The target is an HPr-rel-A system PqqD family peptide chaperone from Victivallales, or possibly one domain of it: MFLNPQIVFRREFDGSGLLFHPDTGEVFALNPTAAAICELIAAGERDEAELLNSLARSTRLPPEAPADLRTFLAQLRRRGFLTE

The starting binder is a nanobody of 126 residues: QVQLVESGGGLVQAGGSLRLSCAASGRTSGIDATGWFRQAPGKEREIVGAIYSRDGSTYYADSVRGRVTISRDYAQNTVYLQMNSLKPEDTAVYYCAAVKSIFAIQAYDPEDYRYWGQGTQVTVSS

Predicted starting complex, target first:
């Protein structure tokens, strides 16, 4: 998986993030853990297990994290923020 | 787990008002958004509005803007949908829904919502 090269991802100073799709003009706010996932994808991490392992190095993850990540990635795909 | 129960639906004349309640129970800490959706016969489920826990902001669909208000009672874990100036077009089953996720993105679509109530019927007669 990859971030769509035509979208804008920015991480804010407080650790939160923003996603902007120029075709729709909409801005979507991300909490810090969601922004960290987008940053890892941008850095070349390709699958859910890698994303979870990398995030777990700096954050304790609850048991719901794998399901929550799957849902989040589906949300990004539906909005055109992810490509194959 | 989160359970949501809607109440306050019923039959009302056009121009009237109705307040729906969405009571949340179970593991309710960490809810990021509570949304109201509706589904008329033969139509897809559509958002009416939402309230977001991060900043308390609200969103309203254009079809209801100016006629609805979403508010929250934190002490009772309840979100309200106040509907005014009701029209026959507002006839639908109304659903309360919630987002609880450690990876939060601002949610507008039914697919973004994990927990759903059973629905409450609102019927607006002419």

The site on the target combines a largely nonpolar helical surface (T33, A34, I37, L55, L69, F72), a strand carrying E26, F28 and A29, and a helix face displaying D68, Q75, R78 and R79. The nanobody meets it through CDR3, its third antigen-binding loop. Residues are numbered sequentially along each chain, not by an antibody scheme. All structures and statements about binding here come from computation, and none from experiment. Each candidate mutates the incumbent, the best nanobody so far, and is compared with it.

The first candidate changes I to K at position 102. The isoleucine rests against the target's P62 and A65, while its backbone hydrogen-bonds to N31, T33 and D68. Predicted affinity falls sharply. The variant has no reliable pose, but lysine probably makes a poor substitute because it brings a charge to a nonpolar contact.

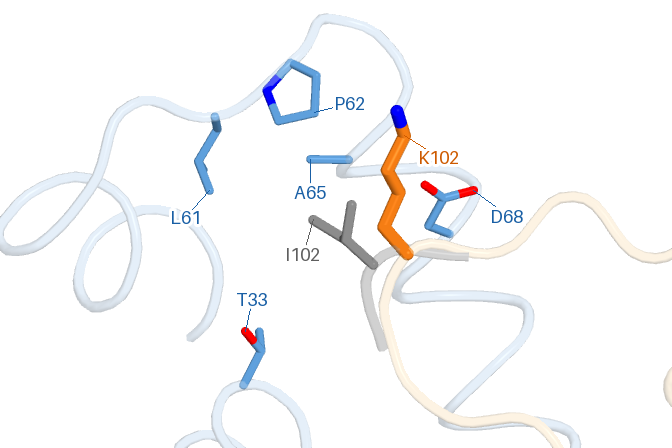
I to K at position 102, with the old side chain gray, the new one orange, and target residues including P62, A65 and D68 blue. Only one of the repeated predictions is pictured each time, with dashes for its possible hydrogen bonds; some don't hold up in repeat predictions, and the text doesn't count them.

Next comes F to L at position 103. The phenylalanine sits in a pocket formed by the target's T33, A34, I37, L55, A65, D68, L69 and F72. The mutation is strongly disfavored by the calculation, which cannot place the binder with confidence. Leucine is hydrophobic too, but likely lacks the reach and flat face to fill this space.

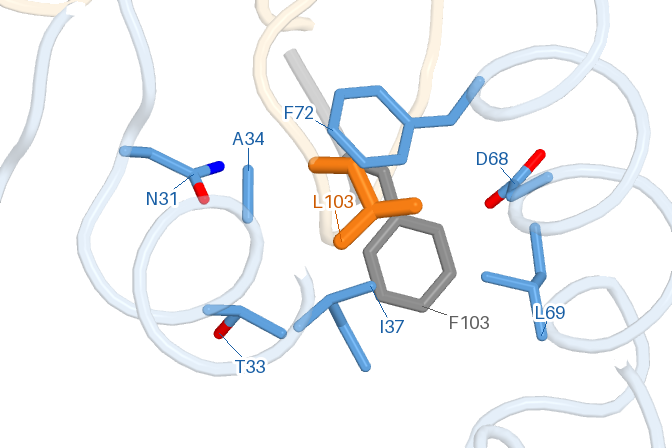
F to L at position 103, among target residues including A34, I37, L69 and F72.

Another candidate takes F to Y at position 103, adding a hydroxyl to the ring that lies against the target's I37, L55 and L69. Predicted binding is greatly reduced, and no dependable pose emerges. The hydroxyl would plausibly be crowded, and buried without a hydrogen-bond partner.

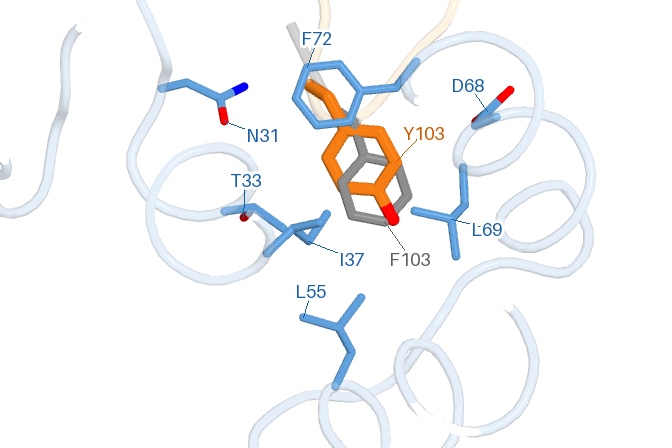
F to Y at position 103, with the target's I37, L55, L69 and F72.

The mutation D to W at position 112 replaces an aspartate that hydrogen-bonds to the target's Q75 and forms salt bridges with R78 and R79. Predicted affinity decreases. The pose is uncertain, but an indole cannot pair with arginine as a carboxylate does, which may account for the loss.

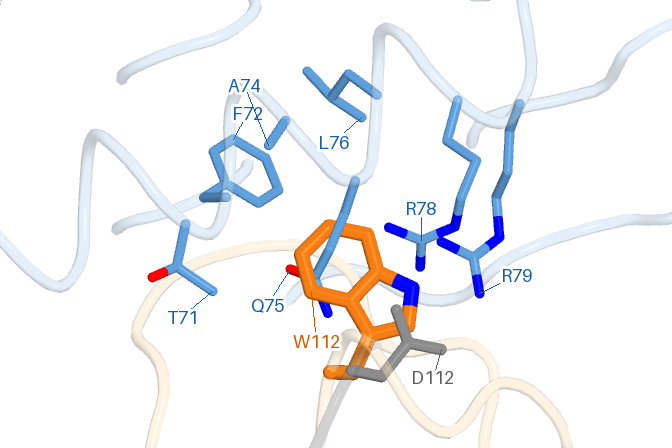
D to W at position 112, laid onto the earlier design's pose beside the target's Q75, R78 and R79.

Two mutations arrive together: F to S at position 103 and I to F at position 105. The former occupies the target's pocket, and the latter position contacts F28, L30, F72 and Q75. Predicted affinity falls steeply, with no convincing placement of the binder. An emptied pocket would fit the earlier results at 103, though the two effects cannot be separated.

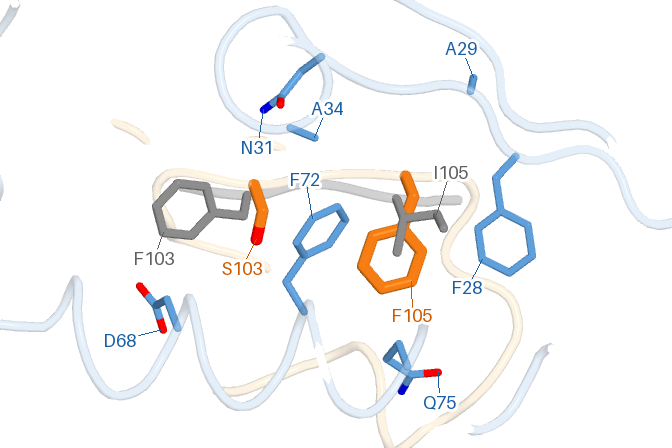
F to S at position 103 and I to F at position 105, near the target's F28, A34, F72 and Q75.

The next candidate changes E to P at position 111, where the glutamate only grazes the target's R78. Predicted affinity rises, and this becomes the incumbent. The proline packs against R78. The binder's I102 and Q106 gain packing on the target's E64 and A29, respectively, while its R114 loses a salt bridge to D68. Proline restricts the backbone, so it may steady the loop in addition to supplying a contact.

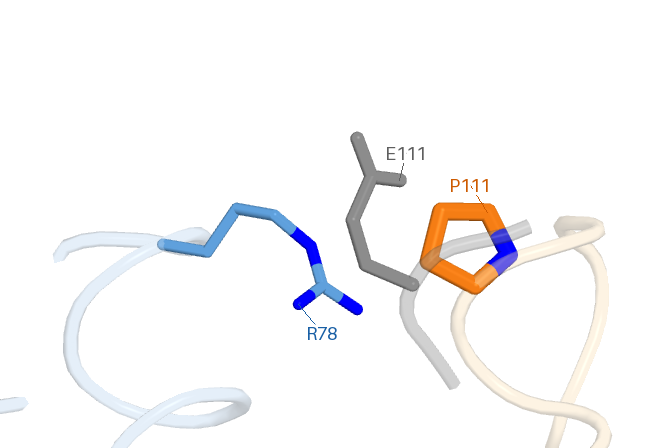
E to P at position 111, beside the target's R78.

With P111 in place, Q to E at position 106 alters a residue that packs on the target's A29 and hydrogen-bonds to its backbone through both main chain and side chain. Predicted binding is reduced. Of these contacts, glutamate keeps only the main-chain bond, probably because it lacks the amide's hydrogen-bond donor. The binder's R114 regains its salt bridge, but its R54 loses one to the target's D14, and its Y108 slips off F28.

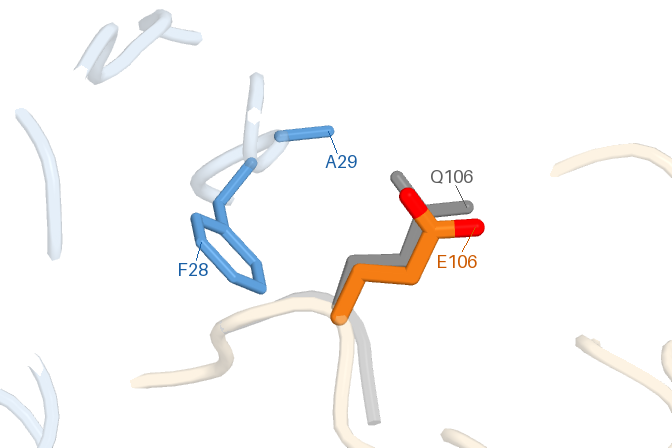
Q to E at position 106, with the target's F28 and A29.

D to E at position 109 lengthens an aspartate that, in the incumbent, forms a salt bridge with the target's R79. The change is disfavored by the calculation. Glutamate merely brushes R78 and R79, and the binder's Q106 and Y108 lose their packing on the target's strand. The charge is the same, so its placement appears to matter.

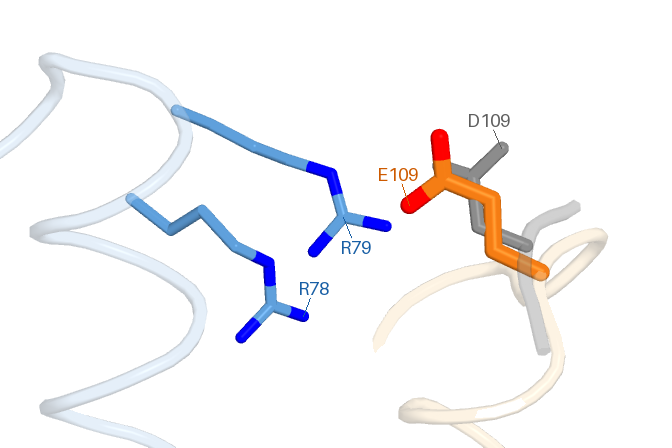
D to E at position 109, facing the target's R78 and R79.

Attention moves to Y to R at position 108, where the tyrosine leans on the target's F28. Predicted affinity increases, and the mutation is carried forward. Arginine preserves that packing, adds a salt bridge to E26 and hydrogen-bonds to the backbone of V27. Its long stem and charged tip seem well matched to an aromatic surface bordered by an acid.

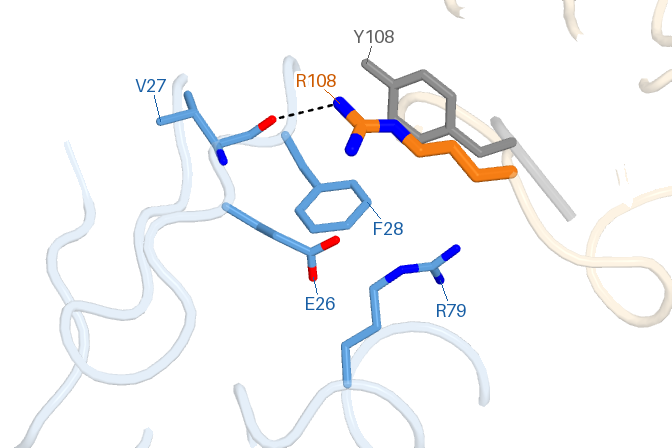
Y to R at position 108, with the target's E26, V27, F28 and R79.

On this background, D to Q at position 109 neutralizes the aspartate paired with the target's R79. Predicted affinity falls. Glutamine makes only marginal contact with R78, and although the binder's I105 now reaches R79, its R108 loses the bond to V27. Taken with the glutamate result, this suggests that the position suits a short acidic side chain.

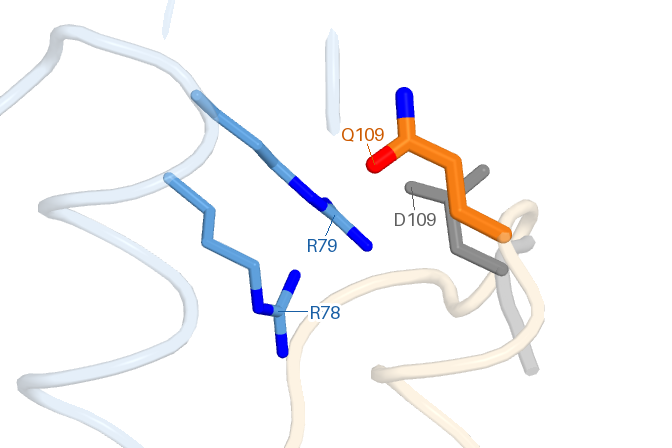
D to Q at position 109, near the target's R78 and R79.

F to Y at position 103 returns, now alongside P111 and R108, with the phenylalanine still in the same target pocket. Predicted binding is severely reduced, and the pose is again unresolved. The changes farther along the loop apparently do nothing to accommodate a hydroxyl.

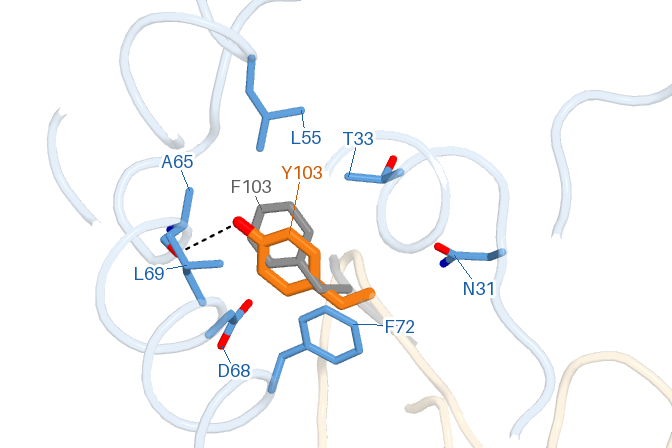
F to Y at position 103, surrounded by target residues including T33, L55, L69 and F72.

The following candidate makes I to S at position 105, shortening a side chain that packs against the target's F28, L30, F72 and Q75. It is favored by the calculation and takes over as incumbent. Serine hardly touches the target, just skimming Q75. The binder's S101 gains packing on D68 and its D109 a salt bridge to R78, but its I102 loses packing, its R54 loses the D14 bridge, and its R108 approaches the like charge of R79. These contacts do not clearly explain the gain; a smaller residue may let the loop settle differently.

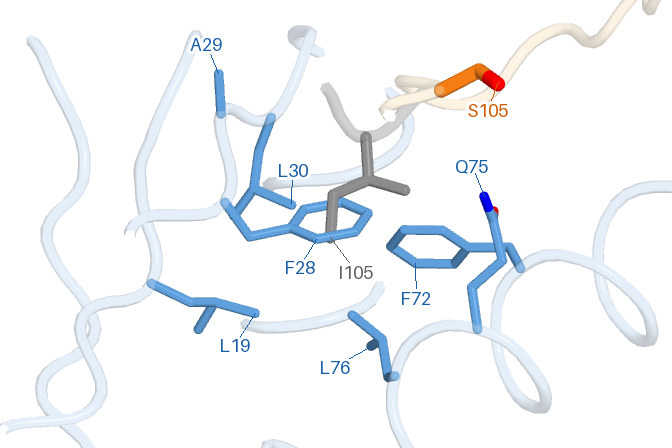
I to S at position 105, with target residues including F28, L30, F72 and Q75.

F to W at position 103 enlarges the ring held among the target's T33, A34, I37, L55, D68, L69 and F72. Predicted affinity decreases drastically, and no trustworthy pose is found. The indole is probably too large. With smaller and more polar replacements also disfavored, the pocket appears closely fitted to phenylalanine.

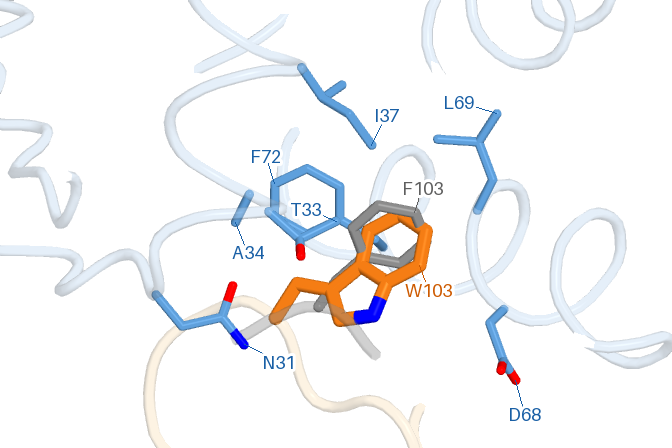
F to W at position 103, among target residues including T33, I37, L69 and F72.

D to K at position 112 reverses the charge of an aspartate that now packs on the target's Q75 and pairs with R78. The calculation strongly disfavors it and leaves the binder's position in doubt. Like tryptophan, lysine gives up the salt bridge, and it would also be expected to repel the target's arginines.

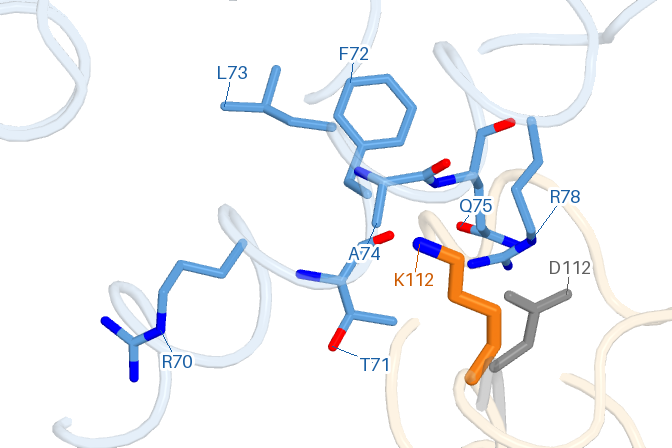
D to K at position 112, laid onto the earlier design's pose near the target's T71, Q75 and R78.

A to G at position 104 removes the methyl group of an alanine resting on the target's N31. Predicted binding is improved, so the glycine stays. It retains only a faint contact with N31, and nothing new forms to explain the result. Extra backbone freedom next to the binder's F103 may help that ring seat itself.

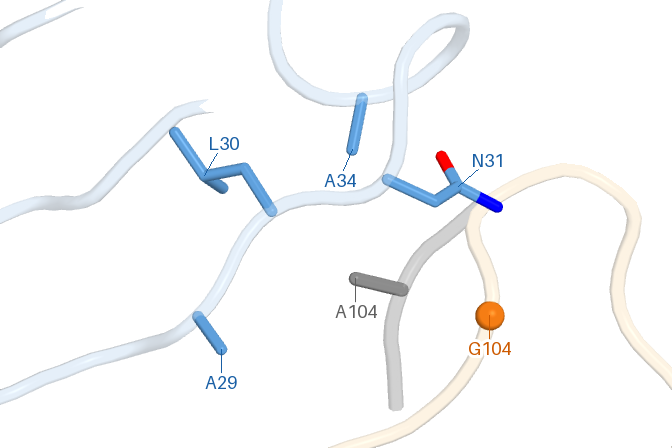
A to G at position 104, with the target's A29, L30, N31 and A34.

A double mutation follows, A to G at position 107 and R to T at position 114. The alanine lies at the fringe of the target's Q75, and the arginine loosely approaches E64, A67 and D68. Predicted affinity rises, and both join the incumbent. The glycine backbone hydrogen-bonds to Q75, while threonine has no persistent target contact. The binder's R54 also gains a hydrogen bond to S16, and its Q106 packs on A29. Glycine may allow a closer approach, but neither mutation can be credited alone.

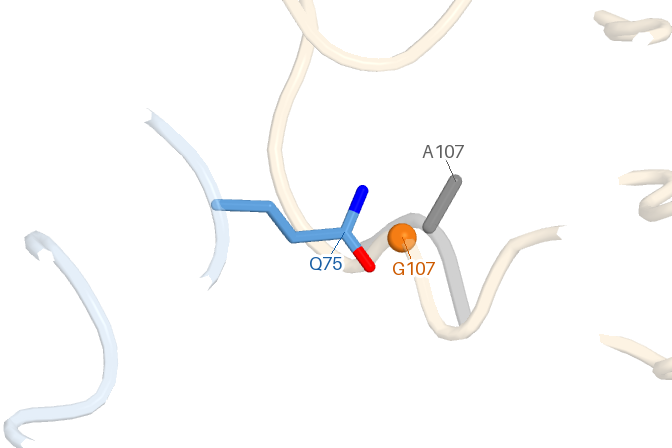
A to G at position 107, beside the target's Q75.

R to E at position 108 replaces an arginine that forms a salt bridge with the target's E26 and lies against R79, despite their shared charge. Predicted affinity falls heavily, and the model offers no secure pose. Glutamate might seem a good partner for R79, but trading attraction to E26 for repulsion probably matters more.

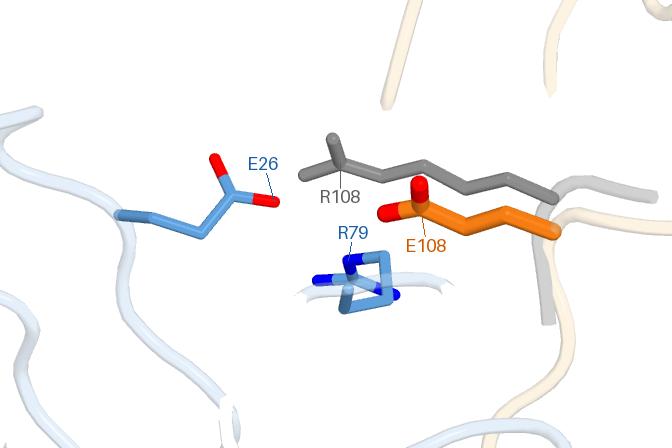
R to E at position 108, laid onto the earlier design's pose with the target's E26 and R79.

Another pair combines K to F at position 100 with G to I at position 104. The old residues make only glancing contact with the target's D68 and N31, respectively. Predicted binding is much reduced. The new phenylalanine remains peripheral, while isoleucine packs on T71, F72 and Q75. The binder's F103 loses contact with A34, its S101 leaves D68, and its R54 trades S16 for D14, although its I102 and F103 gain backbone hydrogen bonds. Bulk at 104 may shift the loop in the pocket, but its effect is not isolated from that at 100.

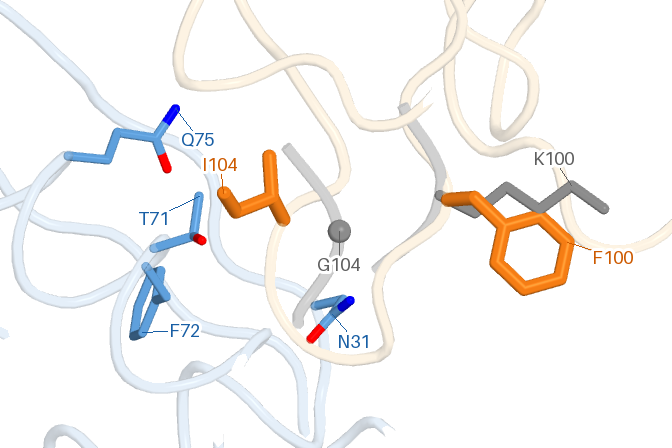
K to F at position 100 and G to I at position 104, with the target's N31, T71, F72 and Q75.

The best design overall carries G104, S105, G107, R108, P111 and T114, all in CDR3. Its modelled interface is confident, and its predicted affinity is far above that of the starting nanobody. Its sequence is: QVQLVESGGGLVQAGGSLRLSCAASGRTSGIDATGWFRQAPGKEREIVGAIYSRDGSTYYADSVRGRVTISRDYAQNTVYLQMNSLKPEDTAVYYCAAVKSIFGSQGRDPPDYTYWGQGTQVTVSS

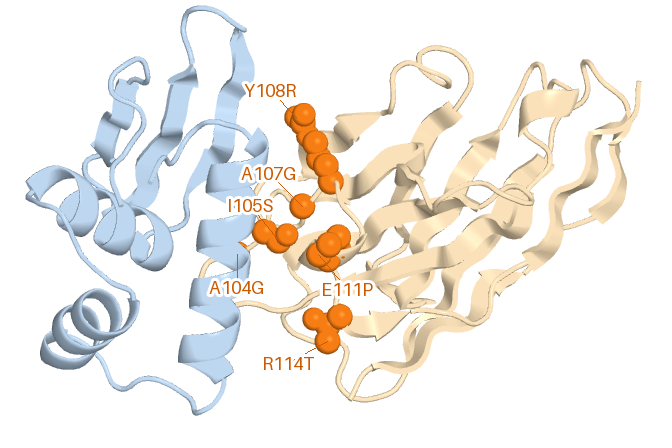
The whole final complex, with the target pale blue, the binder pale orange, and side chains that differ from the start as orange spheres.

For this target, the predictions favor a loop anchored by phenylalanine at binder position 103, in the pocket lined by the target's I37, L55, L69 and F72. Leucine, tyrosine and tryptophan are all poor substitutes. Beside it, isoleucine at 102 packs on P62 and A65 and is strongly preferred to lysine. Small residues are favored at 104 and 105, even at the cost of side-chain packing, and glycine at 107 fits this pattern, though it is only tested in a pair.

Around that anchor, the predictions favor closely matched polar groups: glutamine at 106 against the target's F28 and A29, arginine at 108 for E26, and aspartates at 109 and 112 for R78, with proline at 111 between them. They argue against an acid at 106 or 108, a longer side chain at 109, and a bulky or positive residue in place of the aspartate at 112.